Target: HicB family protein from *Chloroherpeton thalassium*: MIPSLFFNKTYIIMKLIIEKDGEGYLAKIEGHENLFAFAYSEKEAIIELKNVVEMIMDYHLEQINEERIIRNRLISTVEKYAVQV
Starting design, an antibody Fv with a heavy chain (HC) and a light chain (LC), each numbered sequentially: VH: QVQLQESGPGLVKPSETLSLTCTVSGGSISSRYAYWGWIRQPPGKGLEWIGSIYSSGSTNYNPSLKSRVTISVDTSKNQFSLKMNSMTAADTAVYYCARERTSDSGGSYYSLKNMIPYWGQGTLVTVSS VL: QSALTQPPSVSGAPGQRVAISCTGSSANIGRYTGVHWYQQLPRTAPKLLIYGASLRPSGVPDRFSGSQSGTSASLVITGLQPEDEADYFCQSYDYSSGVVVFGTGTKVTVL

The two are predicted to dock like this:
Amino acid sequence: MIPSLFFNKTYIIMKLIIEKDGEGYLAKIEGHENLFAFAYSEKEAIIELKNVVEMIMDYHLEQINEERIIRNRLISTVEKYAVQV
Amino acid sequence: QVQLQESGPGLVKPSETLSLTCTVSGGSISSRYAYWGWIRQPPGKGLEWIGSIYSSGSTNYNPSLKSRVTISVDTSKNQFSLKMNSMTAADTAVYYCARERTSDSGGSYYSLKNMIPYWGQGTLVTVSS
Amino acid sequence: QSALTQPPSVSGAPGQRVAISCTGSSANIGRYTGVHWYQQLPRTAPKLLIYGASLRPSGVPDRFSGSQSGTSASLVITGLQPEDEADYFCQSYDYSSGVVVFGTGTKVTVL
């Protein structure tokens, strides 16, 4: 495999931690105390945590797109007034 | 950007049924991690969650109101609705529709359950004898 | 089914720090739950201020911070400004009753 392929790809690695907790399992993301799920089976806890991560990424993408639109409109307005005729 | 707008009558007679509709714009009511909720606030008081609906028709209701509440969704109109029977003066409140974010996996415990990033402007419903 | 308990009011001068407590039970604030916070300006809808105990949505200044421990949560406002004068509500999910629950609300007054 050519090294340039690795340079053109971005990977997000999130370390999954699974703990026995009482009669069930707590799944969480190392370094992200706000991202966790609990279920009475290990498989269900992992599935729910995956859904939580997908949900928050979707929310963050919505926020980023809204900010990008606002920023682009502001930059266009500033550039319009900065152009000297 | 997602916008929510409540519509319906501002005045309801005692014992009658309230009917409100929320129109969703700037986004799809069929969004995967979206539940569509109703919350009310009596004047000068706190917030009470009424219930929510997913685009498939699956509902969750506040147990204290469940016997007289029906929430429905019309995906073709990008709308969802609230019906509340047997209205009394105690039901006078500002009614908000909202977009809740939650997983569609039932029964699980998780950290971001039912956060509410998007609210309508609210509509005052007065129950007057 | 009880609401989450908040102080009715807190106050501070501009630039000061105020803290708002939110107290629940193990069924609604605990090991497996996150608390959300909303700011409500007069005659407006609530606005999401903090979610998942301590996360800020885009556009919320970092002078707003949240934390959660045991069966309680806290919202802290540092560098208090006149525009922070509003009602603040915490919110969680009560697993024993299946209900989204809100706090009783706290009015913040800027002196």

Every structure and every outcome below comes from a prediction model, and none has been tested in the lab.

## HC S108N, L112V, Y118H and LC L55E

What happens when four contact residues change at once? The parent sequence, here the starting design, has three of them in CDR-H3: S108 against target E48, L112 against V52, M55 and I56, and Y118 hydrogen-bonded to E62 and E66. LC L55, in CDR-L2, rests on target N34. The mutations are HC S108N, L112V and Y118H, with LC L55E.

The variant is far inferior by the score, so the parent sequence stays. The model no longer places any of the four with confidence. L112V may contribute, since valine is smaller and offers less surface to V52, M55 and I56, but the four mutations can't be separated.

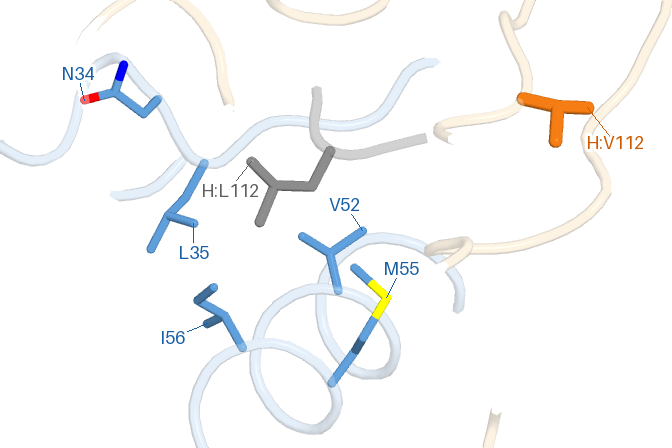
Close-up of HC L112V laid onto the parent's pose, with the old side chain in gray, the new one in orange and target residues V52, M55 and I56 among those in blue. Dashes in these pictures mark polar contacts in a single prediction; some don't hold up in repeat predictions, and the text doesn't count them.

## HC Y118F and LC S54Q

Does Y118 need its hydroxyl? HC Y118F removes only that group, and with it the means to hydrogen-bond target E62 and E66. Alongside it, LC S54Q lengthens a CDR-L2 side chain that hydrogen-bonds target N34.

This variant is predicted to diminish binding, and the parent is kept. F118 still touches E62, but only by packing, and Q54 packs on N34 without the hydrogen bond. Neighboring LC G52 and S58 also lose contacts. A likely reason is that both mutations give up polar contacts with a polar stretch of the target.

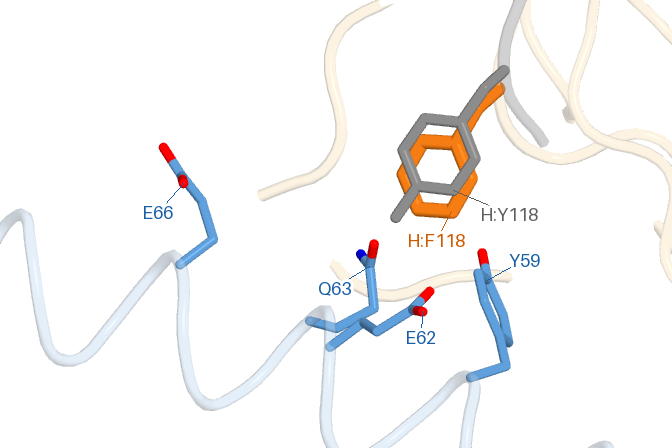
Close-up of HC Y118F with target residues Y59, E62, Q63 and E66.

## HC S103L and M115L

Can two CDR-H3 positions take leucine? S103 hydrogen-bonds target E48, while M115 packs on target Y59. The mutations are HC S103L and M115L.

By the score the variant is level with the parent, which therefore remains in place. L103 swaps the hydrogen bond for packing on N51, V52 and M55, and L115 still covers Y59. Meanwhile HC L112 loses its packing on V52 and M55. The likely reading is a trade: new greasy contact at one position, less at another.

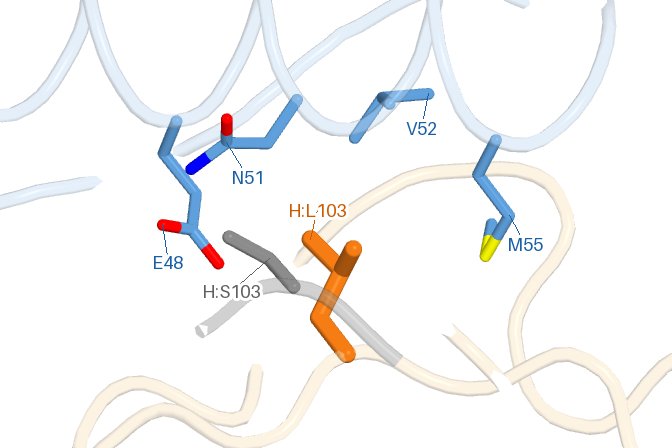
Close-up of HC S103L with target residues E48, N51, V52 and M55.

## HC S103F and M115A

What if position 103 becomes aromatic while 115 shrinks? HC S103F puts a large ring where serine bonds to target E48, and HC M115A trims the side chain that packs on Y59.

The result is far inferior by the score, and the parent carries on unchanged. Neither new residue has a trustworthy position in the model. Size is a reasonable suspect at both sites, as phenylalanine is much bulkier than serine and alanine leaves little to cover Y59. Which matters more is unresolved.

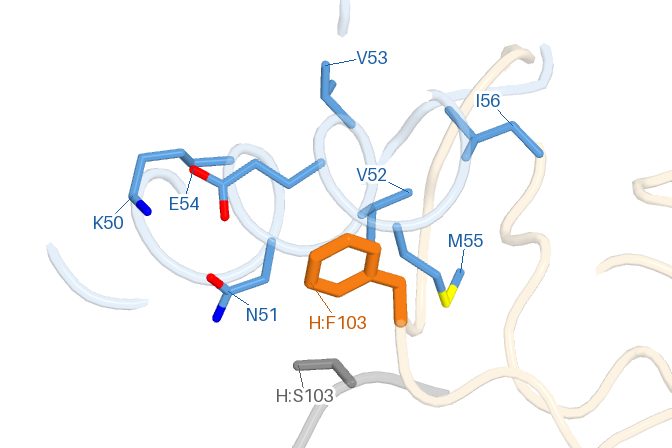
Close-up of HC S103F laid onto the parent's pose, with target residues including N51, V52 and M55.

## HC R32K, S103N and LC R31K, S54R

Is positive charge enough, or does arginine itself matter? In CDR-H1, R32 forms a salt bridge with target E54, though it also sits near the like-charged K50. In CDR-L1, R31 pairs with target D21. HC R32K and LC R31K keep both charges. HC S103N and LC S54R alter the serines that hydrogen-bond E48 and N34.

The variant is expected to hurt binding badly, and the parent holds. The model loses its confident fit at all four sites. Since both lysines preserve charge, charge loss can't be the explanation there, and the contacts don't show which mutation does the damage.

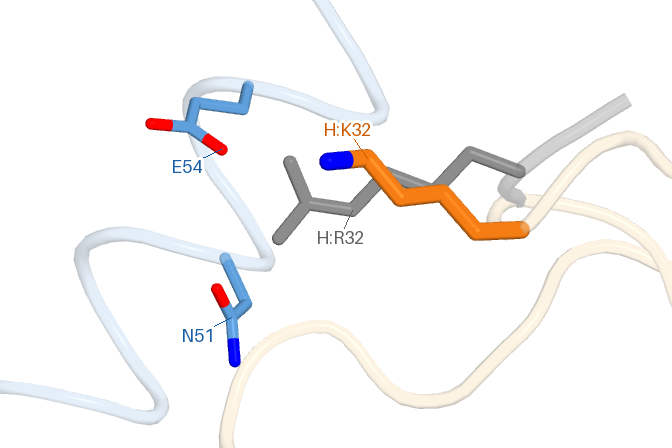
Close-up of HC R32K laid onto the parent's pose, with target residues N51 and E54.

## HC S103Y and L112K

How does the middle of CDR-H3 respond to a tyrosine and a lysine? HC S103Y enlarges the residue bonded to target E48. HC L112K puts a charge where leucine packs on V52, M55 and I56.

Binding is predicted to diminish sharply, so nothing is carried forward. There is no reliable placement for either residue. The lysine is the easier one to rationalize: a charged group is probably a poor match for three hydrophobic side chains. S103Y could still share the blame.

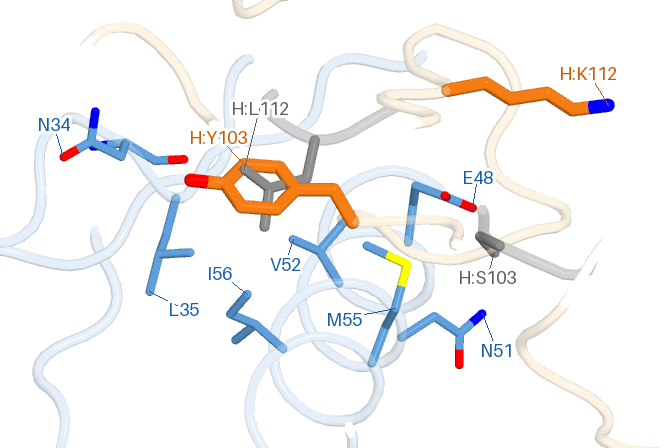
Close-up of HC S103Y and L112K laid onto the parent's pose, with target residues including E48, V52, M55 and I56.

## LC Y32K and Y51F

What do the light chain's tyrosines contribute? Y32, in CDR-L1, hydrogen-bonds target D21 and packs on D21, L26 and F38. Y51, a framework residue, packs on I56 and Y59 and hydrogen-bonds H60. The mutations are LC Y32K and Y51F.

By the score this variant is far inferior, leaving the parent as it was. The model is unsure where both side chains go. Lysine could in principle attract D21, but it has no aromatic ring to set against L26 and F38, which may be part of the problem.

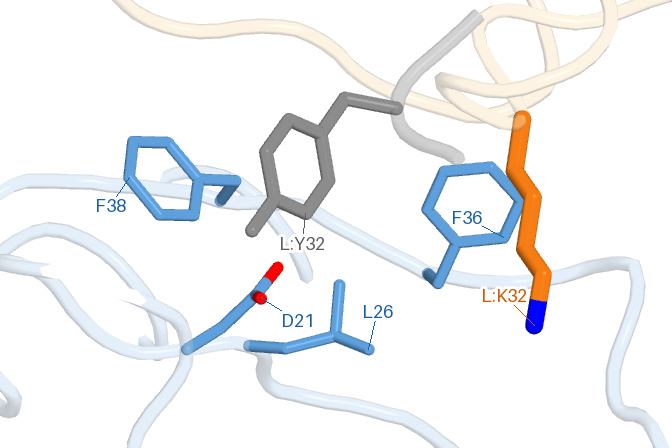
Close-up of LC Y32K with target residues D21, L26, F36 and F38.

## HC T102S and LC G52S

Can two small changes matter? HC T102, in CDR-H3, makes only marginal contact with target M55. LC G52, in CDR-L2, hydrogen-bonds target N34 through its backbone. The mutations are HC T102S and LC G52S.

The variant is superior by the score and becomes the new parent. S52 keeps the backbone bond, and its side chain adds another to N34's backbone. S102 remains marginal, while HC R32 gains a salt bridge with D58. The added hydroxyl at LC 52 may help, but the two mutations arrive together, so neither earns the credit.

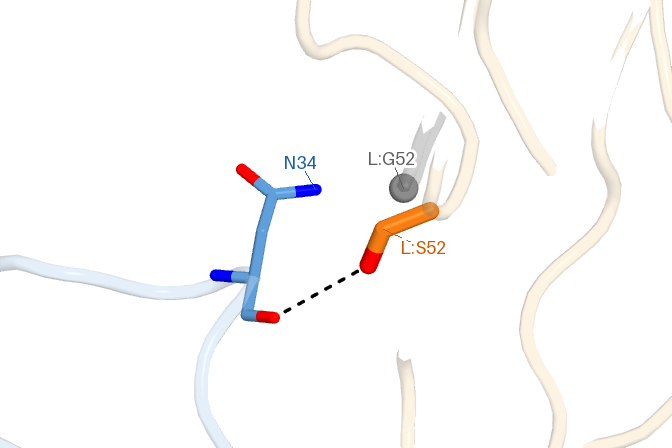
Close-up of LC G52S with target residue N34.

## HC S103N and LC Y32R

Would an arginine do better opposite target D21? LC Y32R replaces the tyrosine that touches D21, L26 and F38. HC S103N enlarges a serine that now hydrogen-bonds E48 and packs on N51.

The answer is a large predicted loss, and the parent stays. R32 does form a salt bridge with D21, yet it gives up L26 and F38 for packing on F36. N103 keeps its bond to E48. The likely lesson is that charge alone doesn't replace an aromatic ring here, though HC R32 also loses its contacts with E54 and D58.

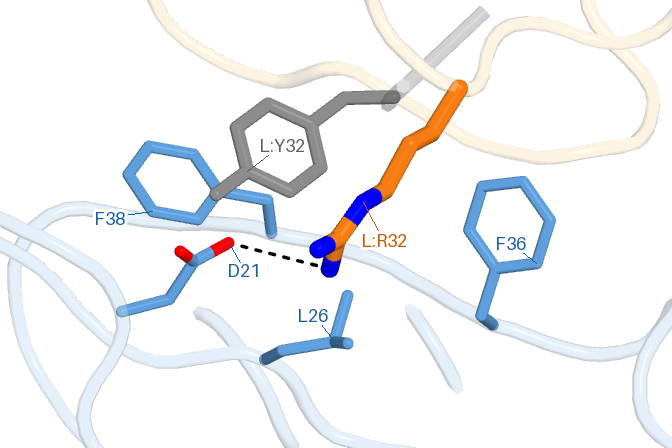
Close-up of LC Y32R with target residues D21, L26, F36 and F38.

## HC S102F, S111V and LC S54L, L55E

How much change can the loops absorb? HC S111 both packs on target F36 and bonds to the backbone of N34 and F36. HC S102 barely meets M55, and LC S54 and L55 both contact N34. The mutations are HC S102F and S111V, with LC S54L and L55E.

This is far inferior by the score, and the parent survives. None of the four lands in a dependable position. Valine is bulkier than serine and its side chain can't hydrogen-bond, a plausible cause among several.

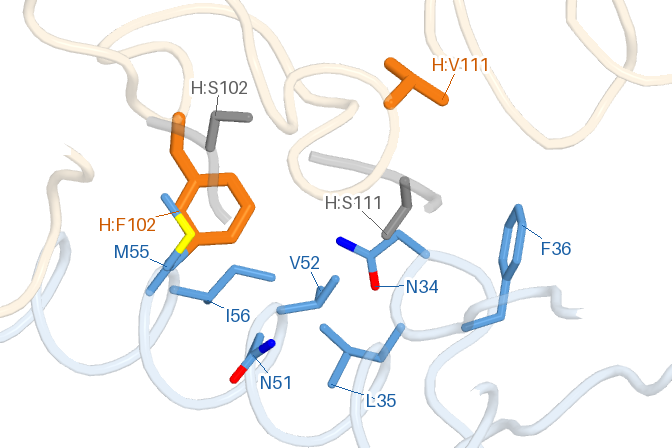
Close-up of HC S111V and S102F with target residues including N34, F36, V52 and M55.

## HC Y33H and LC Y32K

Can histidine stand in for a CDR-H1 tyrosine? HC Y33 hydrogen-bonds target N51 and E54 and packs on both, as well as on M55. It becomes histidine in HC Y33H, while LC Y32K revisits the residue facing D21, L26 and F38.

The pair is expected to hurt binding severely, so the parent is retained. H33 keeps much of its footprint, including the bond to E54. K32 keeps only packing on F36, and LC R31 loses its salt bridge with D21. The larger loss is on the light chain, which hints that lysine's missing ring matters more, without proving it.

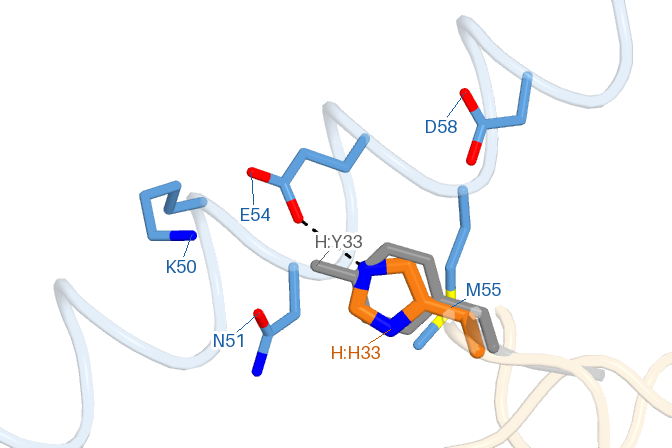
Close-up of HC Y33H with target residues including N51, E54, M55 and D58.

## HC Y110R and LC S58N

Does a positive charge suit the spot beside target E48? HC Y110, in CDR-H3, packs on A37, E48, V52 and M55. HC Y110R brings in arginine, and LC S58N enlarges a CDR-L2 serine that packs on Q63.

The score puts this variant far below the parent, which continues. Neither new side chain settles convincingly. E48 might welcome arginine, but A37, V52 and M55 are hydrophobic, so a long charged side chain is probably awkward among them. The contribution of S58N is unknown.

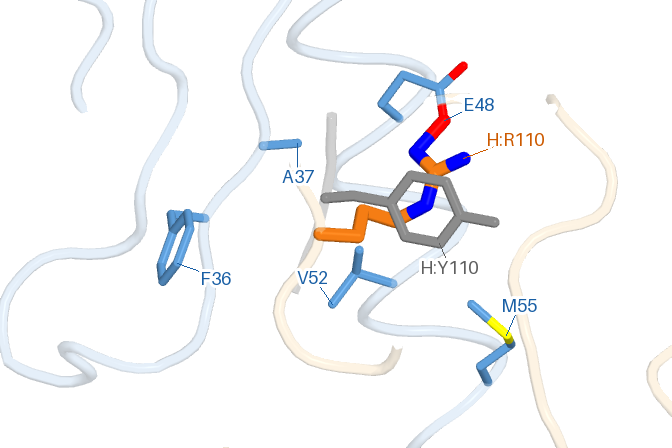
Close-up of HC Y110R with target residues F36, A37, E48, V52 and M55.

## HC Y110F and LC Y32L

What if both tyrosines turn purely hydrophobic? HC Y110F keeps the ring over A37, V52 and M55. LC Y32L replaces the ring that packs on L26 and F38 and the hydroxyl that goes with D21's hydrogen bond.

Binding is predicted to fall steeply, and the parent is untouched. F110 loses only E48, but L32 has no steady contact with the target at all. Leucine has neither a ring nor a polar group, which probably explains its poor fit beside D21. HC R32 also loses E54 and D58.

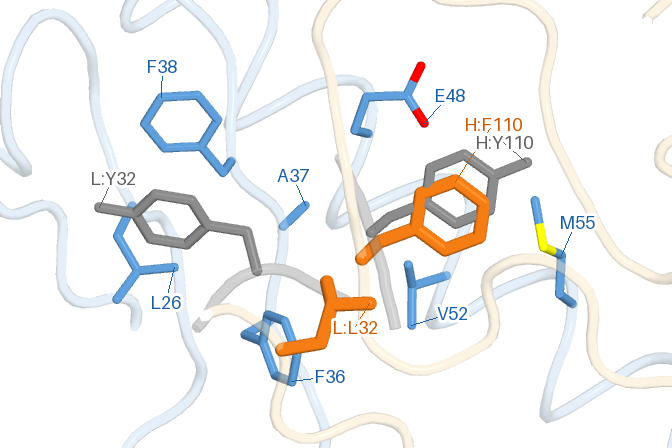
Close-up of HC Y110F and LC Y32L with target residues including F38, E48, V52 and M55.

## HC R101P and S111T

Is a hydroxyl at position 111 sufficient? HC S111T retains one, at a site that bonds to the backbone of target N34 and F36. HC R101P removes an arginine that packs on Y59 and forms a salt bridge with E62.

The variant is far inferior by the score; the parent remains. Both residues lose their well-defined places. Threonine's extra bulk may be unwelcome, and proline can't supply arginine's charge, but the two effects are entangled.

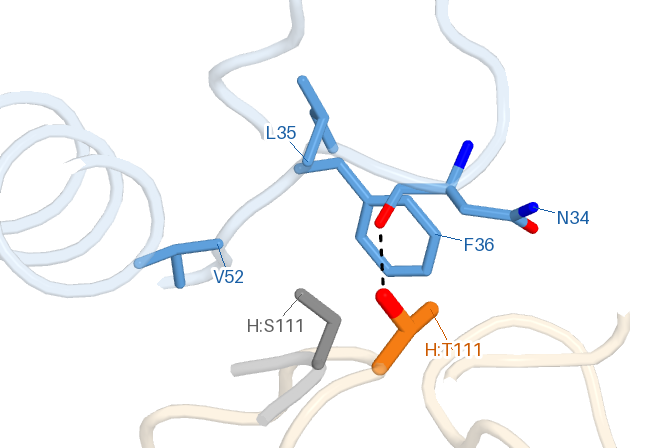
Close-up of HC S111T with target residues N34, L35, F36 and V52.

## HC L112A and LC Y32L

How much side chain does position 112 need? HC L112A cuts back a leucine that packs on target M55 and I56. LC Y32L again removes the tyrosine that contacts D21, L26 and F38.

A large loss is predicted, and the parent goes forward as it is. The model commits to no position for either residue. Both mutations strip away contact surface, the probable cause, though their shares can't be told apart.

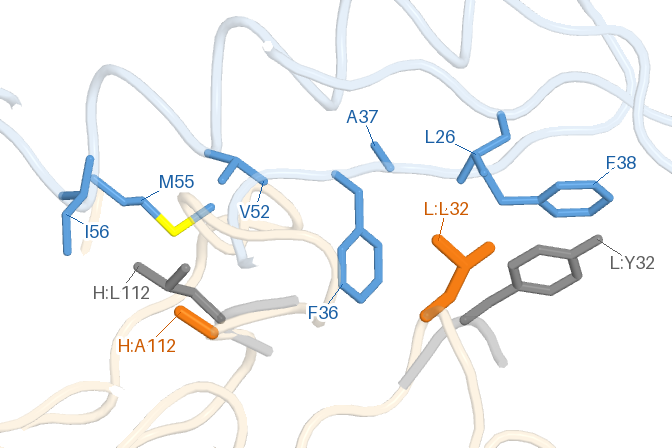
Close-up of LC Y32L and HC L112A laid onto the parent's pose, with target residues including L26, F38, M55 and I56.

## HC Y110N and LC S52G

What does a small polar residue do at position 110? HC Y110N replaces the tyrosine over A37, E48, V52 and M55. LC S52G returns that position to glycine, removing the side-chain bond to N34's backbone.

This one is expected to help, and it becomes the parent. N110 hydrogen-bonds E48 while still packing on A37, E48 and V52. G52 keeps its backbone bond to N34. HC R101 and L112 and LC L48 all gain packing. Asparagine's polarity probably suits E48, though S52G comes along with it.

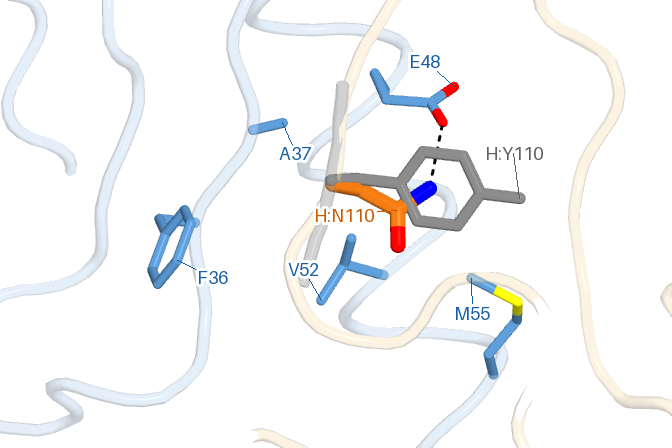
Close-up of HC Y110N with target residues F36, A37, E48, V52 and M55.

## HC Y33G, Y54S, R101Y and D104P

Can the heavy chain give up a tyrosine and a salt bridge together? HC Y33 bonds to target N51 and E54, and R101 packs on M55 and Y59 while pairing with E62. Y54, in CDR-H2, and D104, in CDR-H3, have no steady target contact. The mutations are HC Y33G, Y54S, R101Y and D104P.

The variant is superior by the score and replaces its parent. G33 touches nothing, and Y118 loses its bond to E62. Y101, however, packs on M55, D58 and Y59, where its aromatic ring is a plausible asset. With four mutations together, that remains an inference.

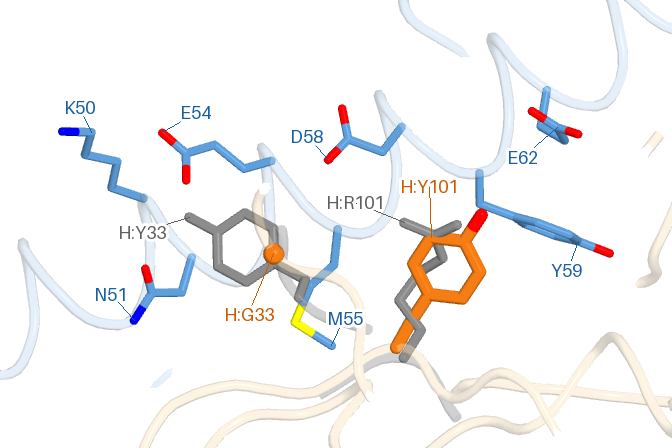
Close-up of HC R101Y and Y33G with target residues including E54, M55, D58, Y59 and E62.

## The best design

This last variant is the best overall, and is predicted to be far superior to the start. It carries six mutations, all on the heavy chain: Y33G, Y54S, R101Y, T102S, D104P and Y110N.

Final design: VH: QVQLQESGPGLVKPSETLSLTCTVSGGSISSRGAYWGWIRQPPGKGLEWIGSISSSGSTNYNPSLKSRVTISVDTSKNQFSLKMNSMTAADTAVYYCAREYSSPSGGSYNSLKNMIPYWGQGTLVTVSS VL: QSALTQPPSVSGAPGQRVAISCTGSSANIGRYTGVHWYQQLPRTAPKLLIYGASLRPSGVPDRFSGSQSGTSASLVITGLQPEDEADYFCQSYDYSSGVVVFGTGTKVTVL

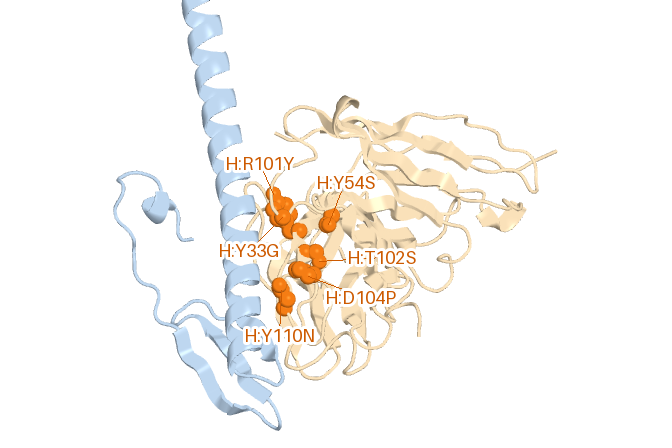
The whole final complex, with the target in pale blue, the binder in pale orange and the side chains that differ from the start as orange spheres.

## What this target wants from a binder

The predictions favor a CDR-H3 that mixes greasy and polar contacts. HC L112 faces V52 and I56, and valine, alanine and lysine all accompany large losses there. HC S111 sits against N34 and F36, where valine and threonine fare no better, so small and polar looks safest. Near E48, asparagine at HC 110 appears in a better variant, while phenylalanine and arginine appear in poor ones. HC S103 seems to tolerate leucine, but not clearly anything aromatic. At HC 101, tyrosine over M55, D58 and Y59 looks promising and proline doesn't.

On the light chain, keep Y32: lysine, arginine and leucine all coincide with large losses, perhaps because D21 wants a polar partner while L26 and F38 want a ring. Keep S54 and L55 against N34 too, since no replacement tried there does well.

Most of these mutations were tested in company, so each lesson is a lean, not a rule. Contacts can also mislead: HC Y33 makes several, yet glycine there is part of the best design. The safest course is to avoid charge in the hydrophobic patch and bulk where a serine already fits.